Interviewer: The starting design is an antibody Fv against an SRPBCC domain-containing protein from Nocardioides.

Its chains are VH: QVQLLESGAVLARPGTSVKISCKASGFTIKKYAIHWVKQRPGQGLEWIGGNFPRKGKTMYDPKFQGRVTITADTSTSTVFMELSSLRSEDTAVYYCARQSIAALKYWGQGTLVTVSS VL: DIQMTQSPSSLSASVGDRVTITCKASQDIGDRLSWYQQKPEKAPKSLIYYAFNLVDGVPSRFSGSGSGTDYTLTISSLQPEDFATYYCLQLGDYPLTFGGGTKVEIK

The target is MDLSPIVVEQVVPVGPDAAFTAFTRDLGAWWDPRLTPDPATYTGVDLDPEVGGEVAMRHGDERFVWGRVSAWEPGVRYAQSFTLALDRAHPTSLEVTFAAEEGGTRVRLTHGGWTAENGHRRGTFGEWGLLLGRYAQHVAGAAG

Backbone model:
Amino acid sequence: MDLSPIVVEQVVPVGPDAAFTAFTRDLGAWWDPRLTPDPATYTGVDLDPEVGGEVAMRHGDERFVWGRVSAWEPGVRYAQSFTLALDRAHPTSLEVTFAAEEGGTRVRLTHGGWTAENGHRRGTFGEWGLLLGRYAQHVAGAAG
Amino acid sequence: QVQLLESGAVLARPGTSVKISCKASGFTIKKYAIHWVKQRPGQGLEWIGGNFPRKGKTMYDPKFQGRVTITADTSTSTVFMELSSLRSEDTAVYYCARQSIAALKYWGQGTLVTVSS
Amino acid sequence: DIQMTQSPSSLSASVGDRVTITCKASQDIGDRLSWYQQKPEKAPKSLIYYAFNLVDGVPSRFSGSGSGTDYTLTISSLQPEDFATYYCLQLGDYPLTFGGGTKVEIK
């Protein structure tokens, strides 16, 4: 059973502060509605921008909490617990780092915290590359 | 508190129409999908269709397409289902239900429609 | 249309037994499956949403599991009030479709 973190990267054509803001503030705008509990009712994401803040998908006036912020370091690092499509008793973790480099910012997303209890679900998370691509398109569209 | 209150039992003749109401309280029907579910006596549950106000559409199971119309009146907080050309197999309990996250979380009490020859 | 095959159609069990009920979808529904309990002459009651999530107020002896096309409702220790018919519903694609139901009888 592979319990290693899932890692994807994207370079975006903005500085680290803008990349961080677009990833966090605009999460609901670039997230794929098909990758939510209920695409028919999805209206966005509420992210409380502080350690301990809830990360919730909105479905109409209802909320589905799928994470809690564990690191909030603007322009450097965002992290949260992750329970979307998982048993809430055995959460995973999501970490996103932002590093300045030639041509913009390298954004590295790591979905880890796989254990014997949740590892059977790891294979269902093959779409992080797609999601990070949507994020990059969002950043490029806003970079005007 | 979310509640769905349906109209009373109906006795109808074959070939006629029935219109059932589902009055909502505790939420606004502008924001939530309301579905209709049929259950014949002693049988399972069958989805008829739903009103999706955020999408501006109404969807129906093909088995009911052309005979069922789902509408809403926001001024009275009421969703309606009209079923036409009634047949004996339309004798059933009809439930309205509000969609929540990947479920029909809140249900009306059901309306018995009896189609008698 | 997505066909939902629910099994068994009925079962008898004793108080305290572990009960499992399965639903199999004809295609991947992405965990968009819910479970309902219905007692005679009552409306269905929602138990589980989004495959794994317990509706508030539902006893913790109920749980959901599965993925893709195969989903299971488990009652870890059957209680007298759990006599009912259970249904799954897929919300992965339209039309929405229910499983055929499982009648749980105490013996």

How does the design sit?

Designer: VH meets the target's acidic D38, D61 and E62, while VL covers P37, F64 and A85 and reaches R121. Binder residues always carry VH or VL here, and numbering is sequential along each chain. All structures and binding outcomes are computed predictions, not measurements.

Interviewer: What happens with VL D31->N, VL R32->L and VL Y50->S?

Designer: VL D31 forms a salt bridge with R121, VL R32 hydrogen-bonds to the backbone of R34, T36 and P37, and VL Y50 lies against P37, F64, L84 and A85. The modelled interaction gets much weaker. No reliable pose emerges, so contacts cannot explain why.

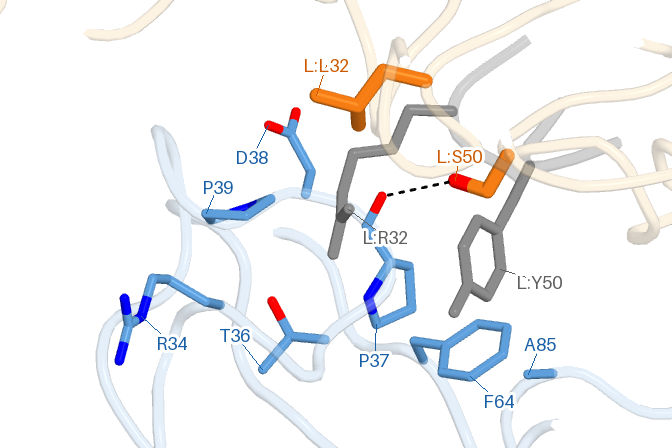
VL R32->L and VL Y50->S near target P37 and F64, with old side chains gray, new ones orange and target residues blue. Dashes in these pictures mark polar contacts in a single prediction; the text counts only contacts that most of the models share.

Interviewer: And VH S100->N, VH I101->F and VL Y50->L?

Designer: VH S100 hydrogen-bonds to E62, and VH I101 nestles among P37, H59 and F64, sharing P37 and F64 with VL Y50. This variant is predicted to be very harmful. Its placement is too uncertain to interpret, and the starting design remains the template, our best so far.

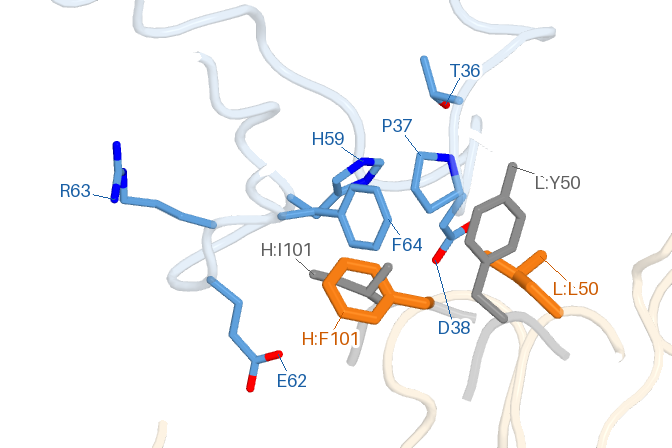
VH I101->F and VL Y50->L near target P37, H59 and F64.

Interviewer: What about VH Y32->N with VH I101->Y?

Designer: VH Y32 bonds to the D61 backbone, and VH I101 touches P37, H59 and F64. Here the modelled interaction weakens sharply. The asparagine adds a bond to the D61 side chain, but the new tyrosine loses P37, and the links from VH K31 to D61 and VH A102 to D38 disappear. The ring may be too bulky for this spot.

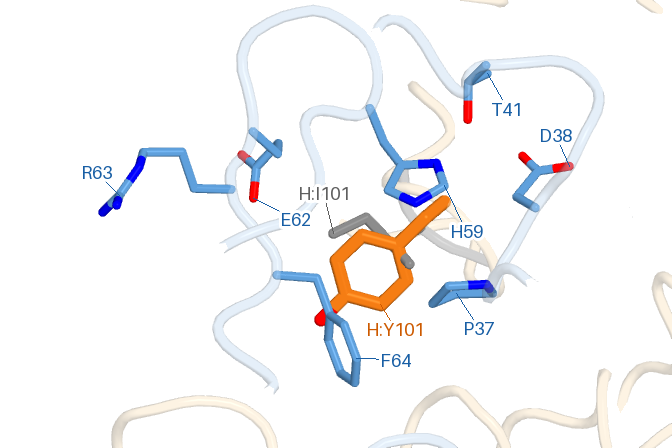
VH I101->Y near target P37, H59 and F64.

Interviewer: How do VL R32->L and VL N53->M fare?

Designer: VL R32 holds the loop backbone around T36, and VL N53 hydrogen-bonds to R88. The pair is predicted to be very harmful. There is no dependable structure, though neither nonpolar replacement could make those side-chain bonds.

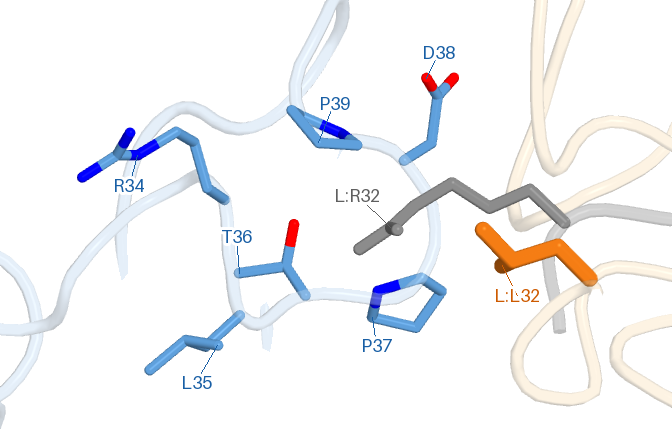
VL R32->L near target R34, T36 and P37.

Interviewer: And VL Y50->H with VL N53->S?

Designer: The tyrosine spans P37, F64, L84 and A85, and the asparagine bonds to R88. The modelled interaction gets far weaker. Histidine keeps only P37 and A85, serine merely grazes F64, and several contacts elsewhere vanish. Both replacements seem too small to cover this surface.

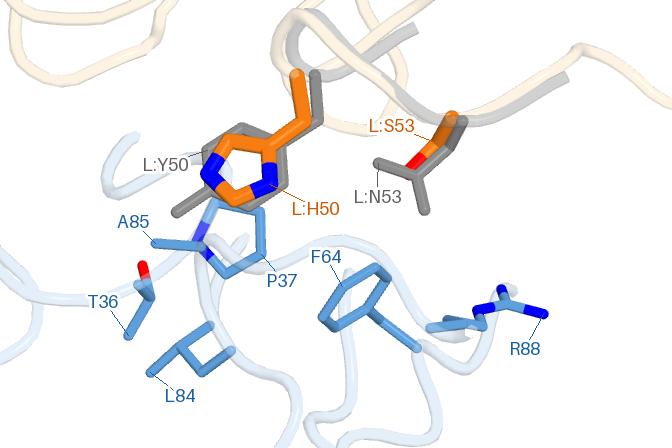
VL Y50->H and VL N53->S near target P37, F64 and R88.

Interviewer: What of VH K105->R with VL R32->K?

Designer: VH K105 only brushes E62, while VL R32 holds the loop backbone and touches P39. These substitutions are predicted to be harmful together. VH R105 gains a salt bridge to E62, but VL K32 just skims T36. Charge alone probably cannot replace arginine's branched array of hydrogen-bond donors.

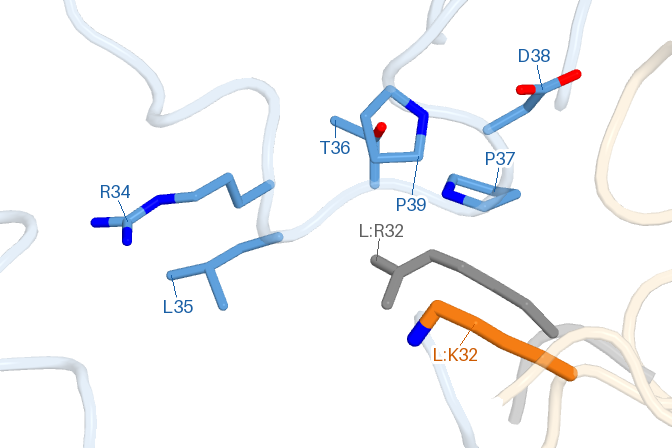
VL R32->K near target R34, T36, P37 and P39.

Interviewer: How about VH S100->G, VL D31->L and VL F52->L?

Designer: The serine bonds to E62, and both VL residues contact R121. The modelled interaction gets stronger, and this variant becomes the template. VL L31 now rests on A85 and VL L52 on L86, while VH G100 makes only faint contacts and VH I101 gains E62. The leucines plausibly suit that nonpolar stretch, and glycine may let its loop settle, but their shares cannot be separated.

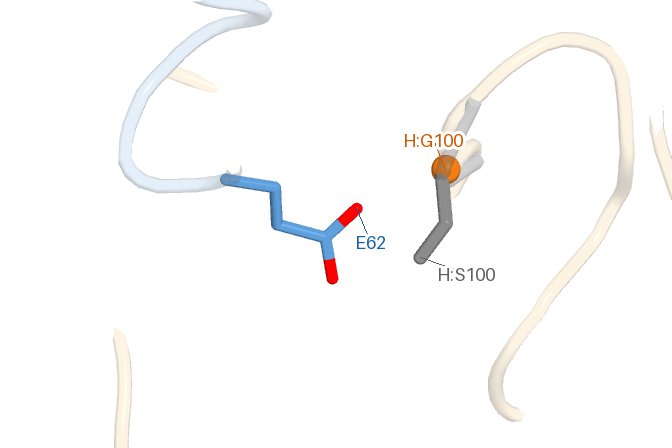
VH S100->G near target E62.

Interviewer: What do VH I101->Q and VH Y106->F do?

Designer: In this template, VH I101 sits against P37, H59 and E62, and VH Y106 hardly reaches E62. The change is predicted to be harmful. Phenylalanine stays marginal. Glutamine keeps H59 and bonds to D38 and the R63 backbone, but gives up P37 and E62, and VH A102 loses its bond to D38. New polar bonds apparently do not repay the lost fit.

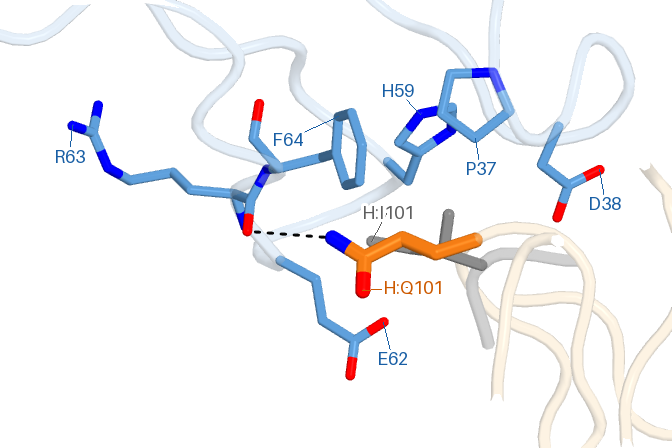
VH I101->Q near target P37, D38, H59 and R63.

Interviewer: And VL G30->R alone?

Designer: The glycine has no consistent target contact. With arginine, the modelled interaction gets stronger, so it joins the template. It forms a salt bridge with E127, and VL L52 gains contact with R121. The long, positive side chain likely helps by reaching a previously unused acidic partner.

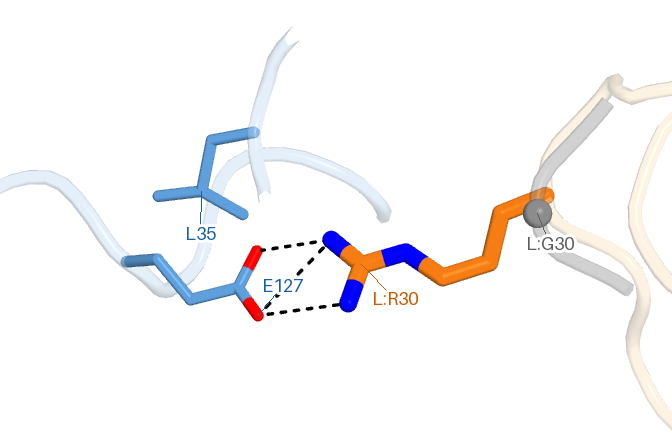
VL G30->R near target L35 and E127.

Interviewer: What about VH Y32->N with VH Q99->H?

Designer: VH Y32 lies along G60 and D61, bonding to the latter's backbone, and VH Q99 bonds to D38 and touches T41. The pair is predicted to be helpful and is carried forward. Asparagine bonds to both backbone and side chain of D61, while histidine keeps glutamine's contacts and also leans on D38. Either could account for the gain. It also suggests that VH I101->Y was the trouble when this asparagine appeared earlier.

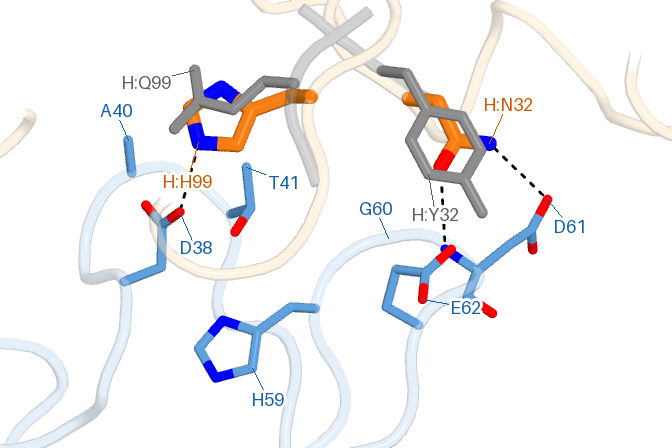
VH Y32->N and VH Q99->H near target D38, T41 and D61.

Interviewer: How do VH K105->R and VL L52->Q fare?

Designer: VH K105 by now has a salt bridge with E62, and VL L52 touches L86 and R121. The modelled interaction gets weaker, leaving the template unchanged. Arginine scarcely meets E62, glutamine only brushes L86 and D87, and other VL contacts with F64, A85 and R121 drop away. A polar amide may suit L86 poorly, though the lost salt bridge could matter too.

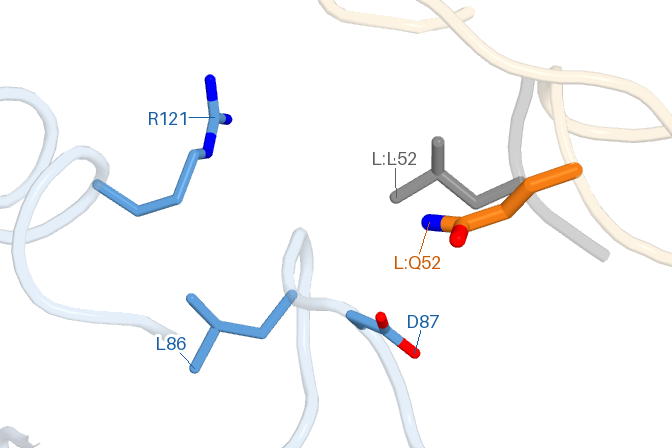
VL L52->Q near target L86, D87 and R121.

Interviewer: And VL L31->V, VL Y49->A and VL Y50->K?

Designer: VL L31 touches A85, the framework residue VL Y49 touches F64, and VL Y50 covers both plus P37. This set is predicted to be very harmful. Valine and alanine make no lasting contact, lysine keeps only P37 and F64, and bonds to R88 and R121 go. The likely cause is thinner coverage of the hydrophobic patch.

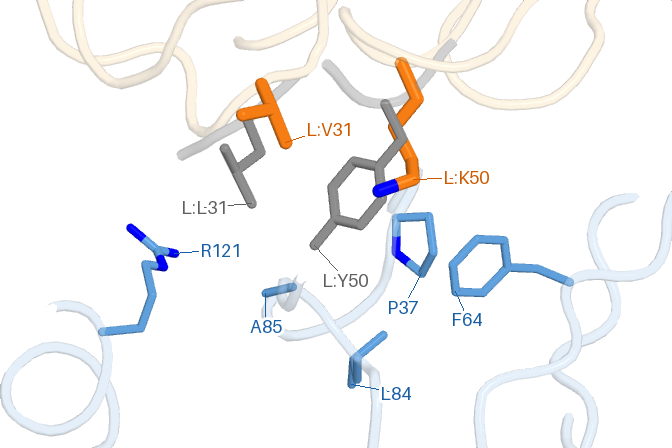
VL Y50->K and VL L31->V near target P37, F64 and A85.

Interviewer: What happens with VH Y106->M, VL R30->P and VL L31->S?

Designer: VH Y106 grazes E62, VL R30 pairs with E127, and VL L31 rests on A85. The result is a weaker modelled interaction. Serine bonds to R121, but methionine and proline find no steady partner. VH N32 also loses the D61 backbone, and VH R98 its salt bridge with E62. Giving up E127 probably contributes, given the earlier single substitution there.

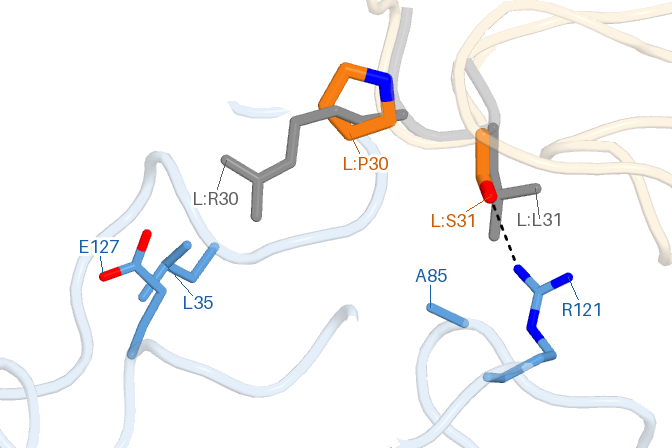
VL L31->S and VL R30->P near target A85, R121 and E127.

Interviewer: And VH F52->K, VL R32->L and VL Y94->F?

Designer: VH F52 lies against A40, which VL Y94 lightly touches, and VL R32 holds the loop backbone. The modelled interaction gets much weaker. Lysine and the new phenylalanine make no stable contact, leucine retains only P39, and the E127 salt bridge goes. Lost backbone bonds are a likely cause, though not an isolated one.

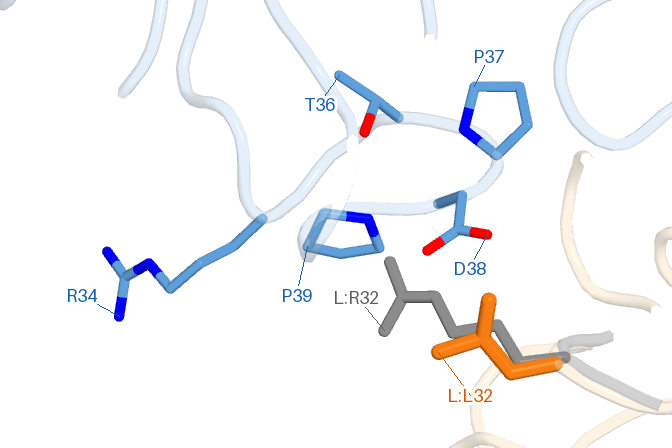
VL R32->L near target R34, T36, P37 and P39.

Interviewer: Which design comes out best overall?

Designer: The one combining VH Y32->N, VH Q99->H, VH S100->G, VL G30->R, VL D31->L and VL F52->L. Its modelled interaction is far stronger than the starting design's, and its interface is confidently predicted.

Its chains are VH: QVQLLESGAVLARPGTSVKISCKASGFTIKKNAIHWVKQRPGQGLEWIGGNFPRKGKTMYDPKFQGRVTITADTSTSTVFMELSSLRSEDTAVYYCARHGIAALKYWGQGTLVTVSS VL: DIQMTQSPSSLSASVGDRVTITCKASQDIRLRLSWYQQKPEKAPKSLIYYALNLVDGVPSRFSGSGSGTDYTLTISSLQPEDFATYYCLQLGDYPLTFGGGTKVEIK

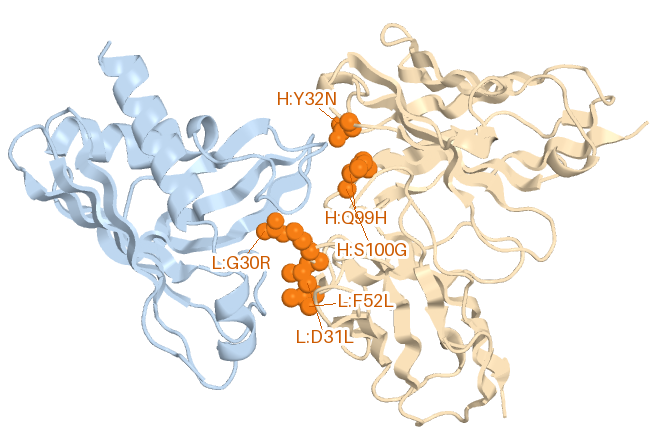
The final complex, with the target pale blue, the binder pale orange and side chains that differ from the start as orange spheres.

Interviewer: So what does this target want from a binder?

Designer: The predictions favor hydrophobic cover over P37, F64, A85 and L86, from isoleucine at VH 101, tyrosines at VL 49 and VL 50, and leucines at VL 31 and VL 52. Around that, they favor specific polar partners: VL R32 for the loop backbone, VL N53 for R88, VH N32 for D61, VH H99 for D38 with glycine next to it, VH R98 and VH K105 for E62, and VL R30 for E127.

They disfavor aromatic or polar replacements at VH 101, smaller or charged ones at VL 50, and leucine or even lysine at VL 32. Only VL G30->R is assessed alone, so the other preferences are inferred from contacts and combined substitutions.